The target is a RelE/ParE family toxin from a type II toxin-antitoxin system of Lentilactobacillus kefiri: MEKYELLYTDSFANSLDTFISDWKKLKLSQKKIDQYVQKIFELVHSLEYFSDRFADVTDLYQFDQRTRRILIGRQYAIMYRVDQKSRRVYVGSLVSQTQMNFKF

The starting binder is an antibody Fv, numbered sequentially along each chain: VH: EVQLVESGGDLVKPGGSLKLSCAASGFTFSDYSMSWVRQTPDKRLEWVATIEKYLGDTYYPDSVKGRFTISRDNAKNTLYLQMSSLKSEDSAMYYCARARILLGWYFDYWGQGTLVTVSA VL: DIVMTQSPSSLTVTAGEKVTMSCTSSQSLSEFNGYYNSLTWYQQKPGQPPKVLIYWASNRFSGVPDRFTGSGSGTDFTLTISSVQAEDLAVYYCQNGDLNTATFGGGTKLELK

Structure prediction before any mutation:
């Protein structure tokens, strides 16, 4: 099983920052916030070896490039793209599962 | 485009006071944490103060705690640093910086700086 | 207090050469079981303020050329410039962002022959 290089995009970093801010405004404990962040990173790091396992959502969100989605429970999703030639995974936005308009 | 413009740097005597300002534009100011970082004559960088977005918590290193106060006015898109009991070691170029602090601290945009000289 | 140590203090190279520089922290900067590291690299060109190059040890900030690569984890970090250009003349600083603080290394000055 070949290892892919994992690359975070600015969209991932910015959206994660936004979600953490929103969780703090909602008065979630730091422990709960840390648990969410831990889970997000665990799922994203699994893509180093399991990049093709998650659903192709290119048509669902009308992306112009092949895009896949990791679901996190019933509330959130992480977008990602795979470049097989360079063996790279690009991690895109963290979004709510009901959100339909966002950048990769 | 993100712009940060500092002002208020001056020559002051030890024990004196000075208030620095930073005018911000090109982004929603109230959505970002802000910091002051200084560069001493020997080119070392030293973080000086941070104020959080939203809740407004403030942070200082021991070297300035009790002497410096960071504040912001979100209606004016302006960051402030009130300095008192100034010492010669406070002489530096003072930079205003936009801060990311929720997943490790770093400063993604910096102003041009304003020079503070503390000399007898 | 976390101490950040950079080496070498200066480098003189020819344009087109590969350059590496080191940053070492006195404590681990790993977060969330090593999933990222709170280490940032900045570039400061003469007469200019610092600019962020790389955050989370290896993540290139928007607009930073591909020739800049950050690597390392824990306590040992490296900035690599794969083919140095004339505009890369600068001092490079690393910075830890752990424990609600920011601490900078002493810098590595890059000069061209």
């Amino acid at each position: 099983m070949e290892k892919y290089e994992l690359l975070y995009t600015d969209s991932f970093a910015n959206s994660l920052d936004t979600f953490i801010s929103d969780w703090k405004k909602l008065k979630l404990s730091q422990k709960k916030i840390d648990q969410y962040v831990q889970k997000i990173f665990e799922l994203v790091h699994s893509l180093e070896y399991f990049s093709d396992r998650f659903a192709d959502v290119t048509d669902l969100y009308q992306f112009d490039q092949r895009t896949r989605r990791i679901l996190i429970g019933r509330q959130y999703a992480i977008m990602y793209r795979v470049d097989q030639k360079s063996r790279r995974v690009y991690v895109g936005s963290l979004v709510s599962q009901t959100q339909m308009n966002f950048k990769f | 485009e993100v712009q940060l413009v500092e002002s208020g740097g001056d020559l002051v005597k030890p024990g004196g006071s000075l208030k620095l300002s930073c005018a911000a534009s090109g982004f929603t100011f109230s959505d970002y944490s802000m910091s002051w970082v200084r560069q001493t004559p020997d080119k070392r960088l030293e973080w000086v103060a941070t104020i959080e977005k939203y809740l407004g918590d403030t942070y200082y290193p021991d070297s300035v705690k009790g002497r410096f106060t960071i504040s912001r006015d979100n209606a004016k898109n302006t960051l402030y640093l009130q300095m008192s009991s100034l010492k010669s070691e406070d002489s530096a170029m003072y930079y205003c910086a936009r801060a990311r602090i929720l997943l490790g601290w770093y400063f993604d945009y910096w102003g041009q700086g304003t020079l503070v000289t503390v000399s007898a | 207090d976390i101490v950040m140590t950079q080496s070498p203090s200066s480098l003189t190279v020819t344009a087109g050469e590969k350059v590496t520089m080191s940053c070492t922290s006195s404590q681990s900067l790993s977060e969330f079981n090593g999933y990222y590291n709170s280490l940032t690299w900045y570039q400061q060109k003469p007469g200019q303020p610092p600019k962020v190059l790389i955050y989370w040890a290896s993540n290139r900030f928007s607009g930073v050329p591909d020739r800049f690569t950050g690597s390392g984890s824990g306590t040992d970090f490296t900035l690599t410039i794969s083919s140095v250009q004339a505009e890369d003349l600068a001092v490079y600083y690393c910075q830890n962002g752990d424990l609600n603080t920011a601490t900078f290394g002493g810098g590595t000055k890059l000069e061209l022959k």

The site is mostly helical. The heavy chain meets the target from Asn14 to Lys25, while the light chain covers Tyr8 to Ala13 and Asp34 to His45. All structures and outcomes here are computed predictions, not measurements.

## Step 1: Light-chain 32 and 35

Light-chain F32G+Y35I yields a much looser predicted binder, with no reliable pose. Phe32 lies against target Asp34, Val37 and Gln38, and Tyr35 against Gln38, Phe41, Glu42 and His45. Removing both rings probably strips too much cover from this helix.

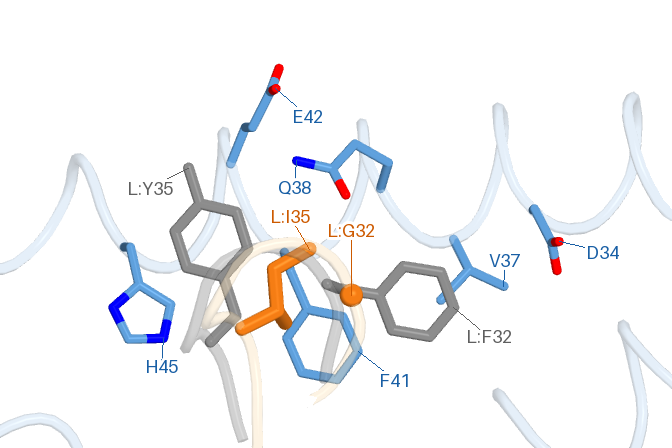
Light-chain F32G+Y35I on the earlier pose near target Gln38 and Phe41, with old side chains gray, new ones orange and target residues blue. Throughout, dashed lines are the polar contacts of just the one model drawn; the text follows the consensus of the predictions, so the two can differ.

## Step 2: Heavy-chain 103, light-chain 35

Heavy-chain L103M + light-chain Y35Q seems, in the model, to hurt binding badly, leaving the pose uncertain. Leu103 packs against target Leu16 and Ile20. Flexible methionine may fit there less snugly, and glutamine lacks Tyr35's flat face.

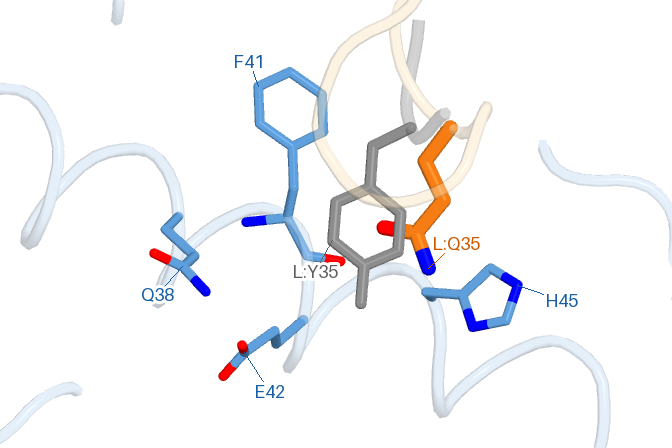
Light-chain Y35Q beside target Gln38, Phe41, Glu42 and His45.

## Step 3: Three positions across both chains

What heavy-chain L102F + light-chain F32G+Y35I produces is far weaker predicted binding, without a dependable pose. Enlarging Leu102, which rests on target Asp17, Ile20, Ser21 and Lys24, does not rescue the pair from step 1.

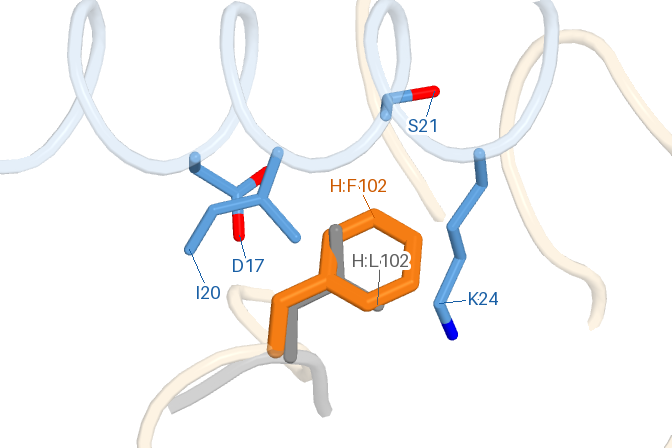
Heavy-chain L102F beside target Asp17, Ile20, Ser21 and Lys24.

## Step 4: Light-chain 36, 55 and 59

Light-chain Y36W+Y55H+N59V yields predicted binding about equal to the starting design's, and is not kept. Trp36 preserves packing on target Phe41. His55 and Val59 give up hydrogen bonds to target Asp10 and the Tyr8 backbone, respectively. Valine still packs on Tyr8, and heavy-chain Tyr54 gains a hydrogen bond to target Lys25, perhaps compensating.

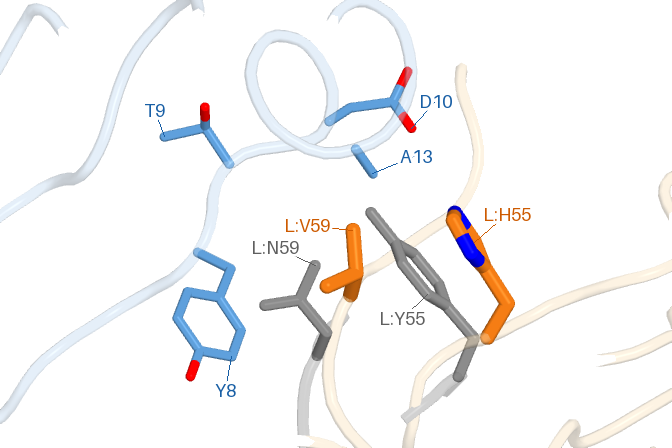
Light-chain N59V+Y55H near target Tyr8, Asp10 and Ala13.

## Step 5: Heavy-chain 101 and 102

Heavy-chain I101F+L102A is predicted to help binding and becomes the working design. Ile101 had no steady contact, whereas Phe101 packs on target Ile20 and hydrogen-bonds through its backbone to Asp17. Ala102 only grazes the surface, and Leu103 leaves target Leu16 and Ile20. Heavy-chain Glu52 gains a salt bridge to target Lys24, and Arg100 now pairs with target Asp10. Shifting bulk along CDR-H3 may seat the chain better, though neither mutation is tested alone.

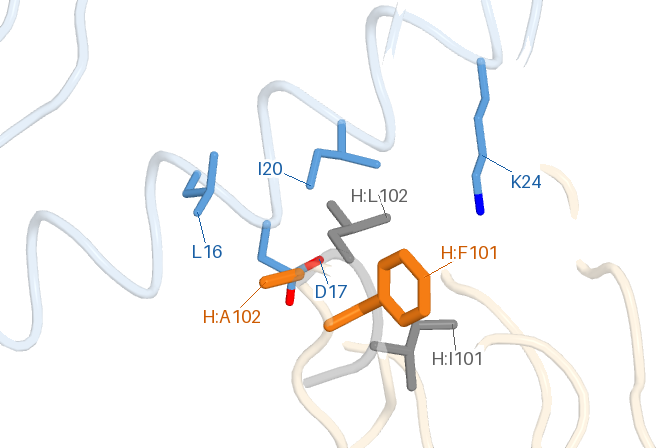
Heavy-chain I101F+L102A near target Asp17 and Ile20, with the old binder laid onto the new pose.

## Step 6: Heavy-chain 52, light-chain 32

What heavy-chain E52I + light-chain F32Y produces is much weaker computed binding. Tyr32 adds a hydrogen bond to target Asp34, but uncharged Ile52 cannot pair with target Lys24, and heavy-chain Arg100 loses target Asp10. The two lost salt bridges plausibly outweigh the gain.

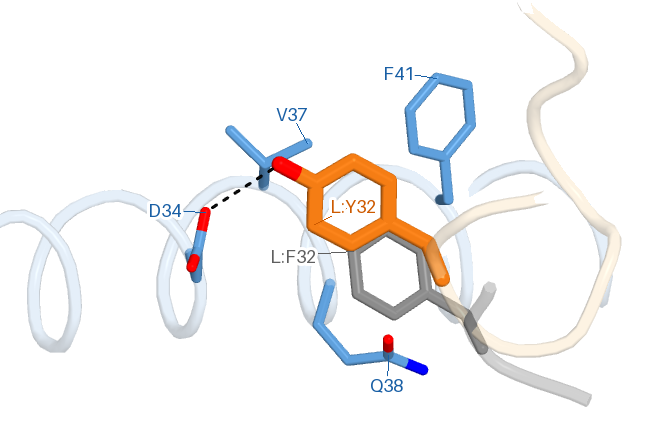
Light-chain F32Y beside target Asp34, Val37, Gln38 and Phe41.

## Step 7: Heavy-chain 100, light-chain 32 and 35

Heavy-chain R100Y + light-chain F32L+Y35F yields a far looser predicted binder that finds no convincing pose. Tyr100 lacks the charge to pair with target Asp10, while the light chain loses a ring and a hydroxyl near target Phe41. Any of these could matter.

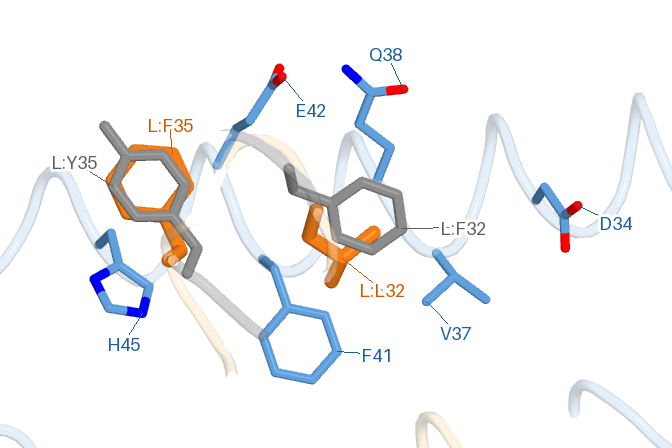
Light-chain F32L+Y35F on the earlier pose, near target Val37, Phe41 and His45.

## Step 8: Heavy-chain 55, light-chain 36 and 59

Heavy-chain L55Y + light-chain Y36I+N59E appears to hurt modelled binding severely, and the pose is unresolved. Leu55 packs on target Lys24 and Lys25, where tyrosine may be too large. Ile36 removes a ring from target Phe41, and Glu59 brings negative charge near target Asp10.

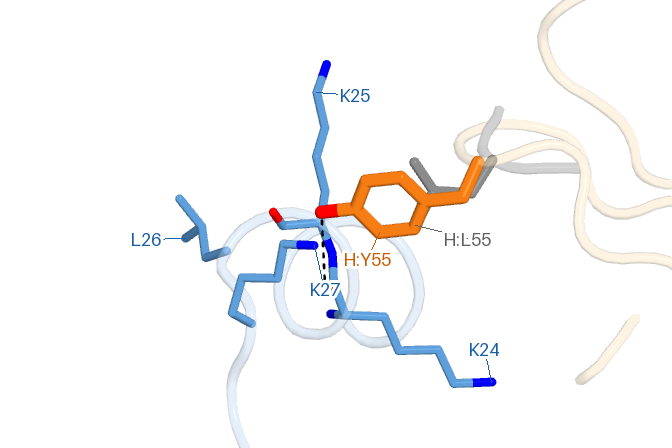
Heavy-chain L55Y beside target Lys24 and Lys25.

## Step 9: Light-chain 32, 38 and 98

What light-chain F32G+S38E+D98S produces is tighter predicted binding, and all three mutations join the working design. Gly32 trades packing for a backbone hydrogen bond to target Gln38, perhaps by letting the loop approach closer. Heavy-chain Arg100 gains a hydrogen bond to target Asn14, and Leu103 reaches target Asp34. Light-chain positions 38 and 98 make no steady contact, so their contribution is unexplained. Glycine's success here casts suspicion on Y35I in step 1, although the background differs.

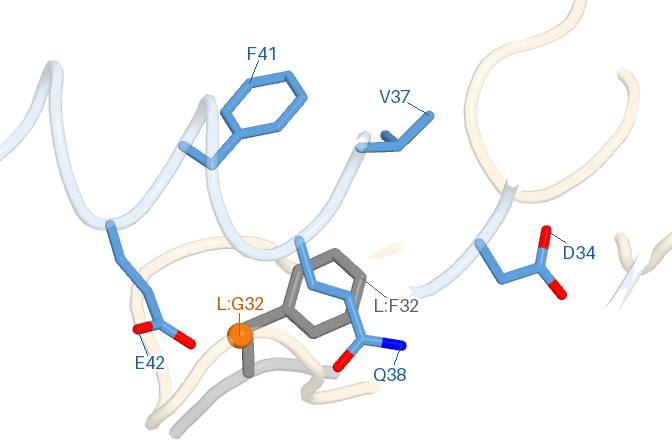
Light-chain F32G near target Val37, Gln38 and Phe41.

## Step 10: Heavy-chain 100, light-chain 36 and 61

Heavy-chain R100Y + light-chain Y36H+F61L yields a much looser predicted binder with no trustworthy pose. Arg100's bonds to target Asp10 and Asn14 are again at stake, and His36 offers target Phe41 a smaller, more polar ring. Phe61 only brushes the target, making it a less likely cause.

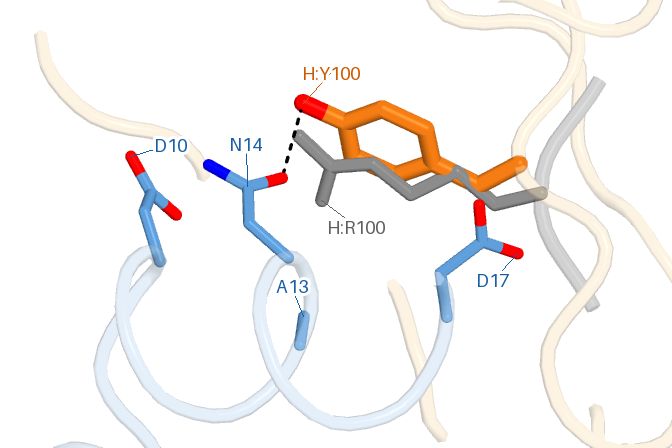
Heavy-chain R100Y near target Asp10, Asn14 and Asp17.

## Step 11: Light-chain 35 and 55

Light-chain Y35M+Y55I is predicted to hurt binding sharply. Met35 keeps target His45 but loses Glu42, and Ile55 leaves target Ala13. The backbone bonds to target Asp17 and Gln38 also vanish. New salt bridges to target Glu5 and Arg88 apparently cannot compensate.

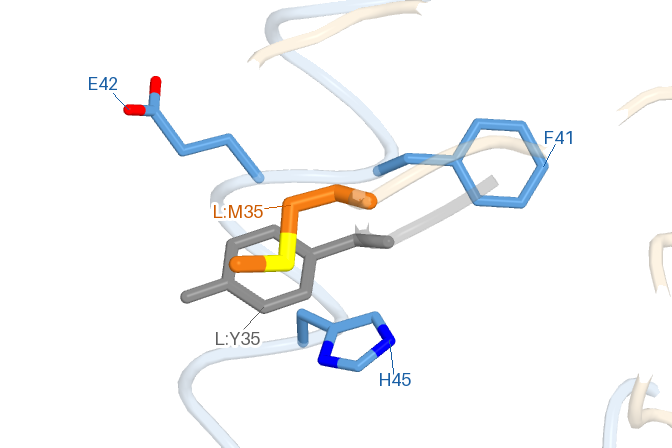
Light-chain Y35M beside target Phe41, Glu42 and His45.

## Step 12: Light-chain 36 and 99

What light-chain Y36L+L99Q produces is far weaker modelled binding. Leu36 still touches target Phe41, but Gln99 loses target Gln30, and heavy-chain Arg100 loses its salt bridge. Since only the tryptophan variant holds level, light-chain position 36 may need a large aromatic face.

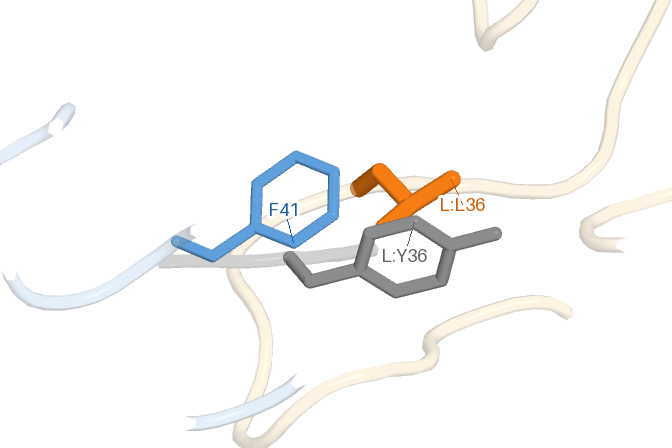
Light-chain Y36L beside target Phe41.

## Step 13: Heavy-chain 53, 55 and 101

Heavy-chain K53Y+L55F+F101H yields a far looser predicted binder, with no settled pose. Tyr53 cannot replace lysine's salt bridge to target Asp17. Phe55 may crowd target Lys24 and Lys25, and His101 is a more polar partner for target Ile20.

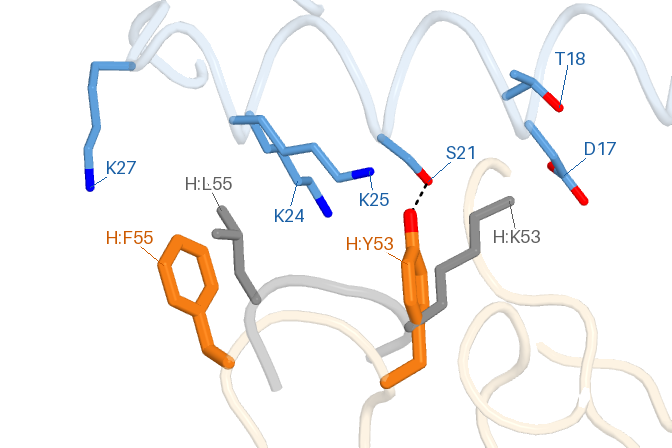
Heavy-chain K53Y+L55F near target Asp17, Lys24 and Lys25.

## Step 14: Heavy-chain 101, light-chain 32

Heavy-chain F101I + light-chain G32F seems, by prediction, to hurt binding greatly. Both restore starting residues. Ile101 keeps the backbone bond to target Asp17 but loses Ile20, while Phe32 exchanges its hydrogen bond to target Gln38 for packing. The pose shifts and heavy-chain Glu52 loses target Lys24, suggesting that at least one of these positions sets how the binder sits.

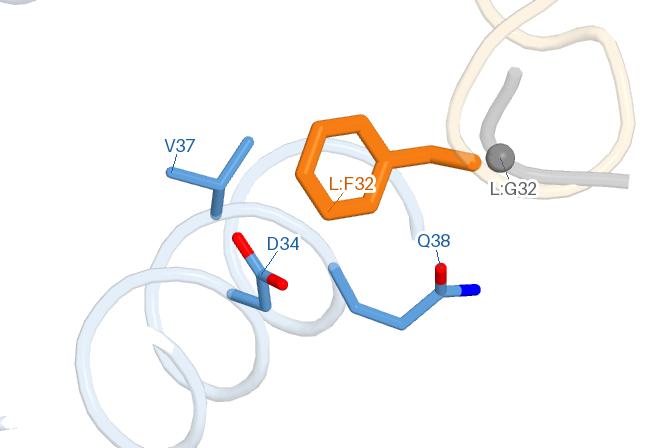
Light-chain G32F near target Asp34, Val37 and Gln38, with the old binder laid onto the new pose.

## Step 15: Heavy-chain 32, light-chain 35 and 56

What heavy-chain Y32E + light-chain Y35F+W56L produces is much weaker predicted binding and no reliable pose. Trp56 spans target Tyr8, Phe12, Ala13 and Phe41, a hydrophobic patch that leucine probably cannot fill. The loss of Tyr35's hydroxyl, or new charge near target Asn14, may also contribute.

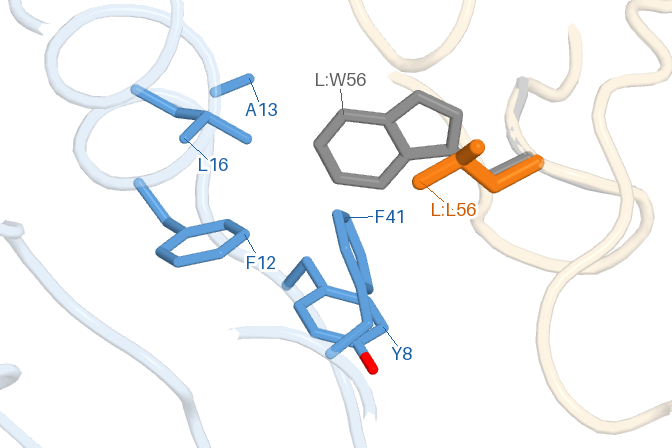
Light-chain W56L on the earlier pose, near target Tyr8, Phe12, Ala13 and Phe41.

## Step 16: Heavy-chain 101 and 102, light-chain 31

Heavy-chain F101E+A102L + light-chain E31G yields a much looser predicted binder. Glu101 pairs with target Lys24 but abandons Asp17 and Ile20, while Leu102 packs on target Leu16 and Asp17. Gly31 loses glutamate's hydrogen bond to target Gln38, and heavy-chain Arg100 loses target Asp10. The new contacts seem a poor exchange.

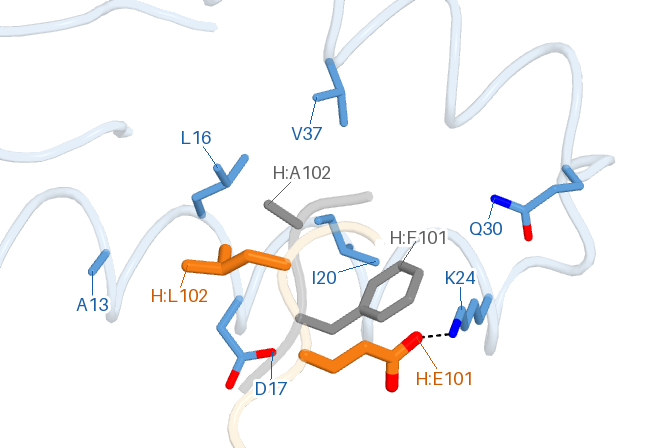
Heavy-chain F101E+A102L near target Leu16, Asp17, Ile20 and Lys24.

## The final design

The best design is that of step 9, combining heavy-chain I101F+L102A with light-chain F32G+S38E+D98S. It is predicted to bind far better than the start, through a confidently modelled interface.

Its sequence is: VH: EVQLVESGGDLVKPGGSLKLSCAASGFTFSDYSMSWVRQTPDKRLEWVATIEKYLGDTYYPDSVKGRFTISRDNAKNTLYLQMSSLKSEDSAMYYCARARFALGWYFDYWGQGTLVTVSA VL: DIVMTQSPSSLTVTAGEKVTMSCTSSQSLSEGNGYYNELTWYQQKPGQPPKVLIYWASNRFSGVPDRFTGSGSGTDFTLTISSVQAEDLAVYYCQNGSLNTATFGGGTKLELK

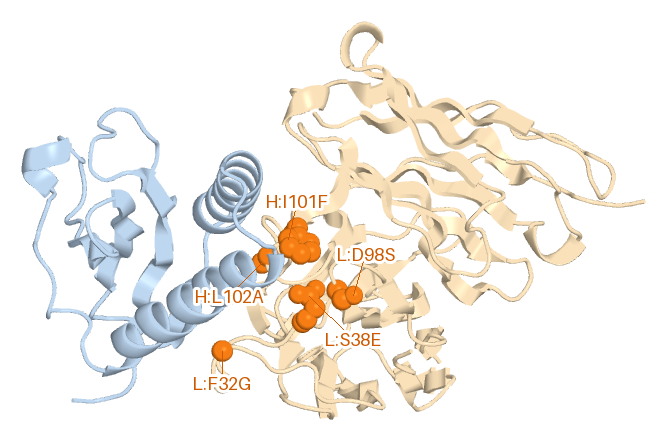
The whole final complex, with the target pale blue, the binder pale orange and side chains that differ from the start as orange spheres.

## What the target wants

Because mutations come in groups, individual preferences remain inferences. On the heavy chain, the predictions favor complementary charges: Glu52 for target Lys24, Lys53 for Asp17 and Arg100 for Asp10. They also favor Phe101 on target Ile20, a small neighbor at 102, and leucine at 55 against the target's lysines.

On the light chain, they favor large aromatics: Trp56 across target Tyr8, Phe12, Ala13 and Phe41, tyrosine or tryptophan at 36 on Phe41, and Tyr35 along Glu42 and His45. Target Gln38 is well served by hydrogen bonds from Glu31 and the Gly32 backbone.

The predictions argue against neutralizing the three heavy-chain charges, restoring bulk at light-chain 32, making heavy-chain 101 polar, or replacing light-chain Tyr35, where every variant tried fares far worse.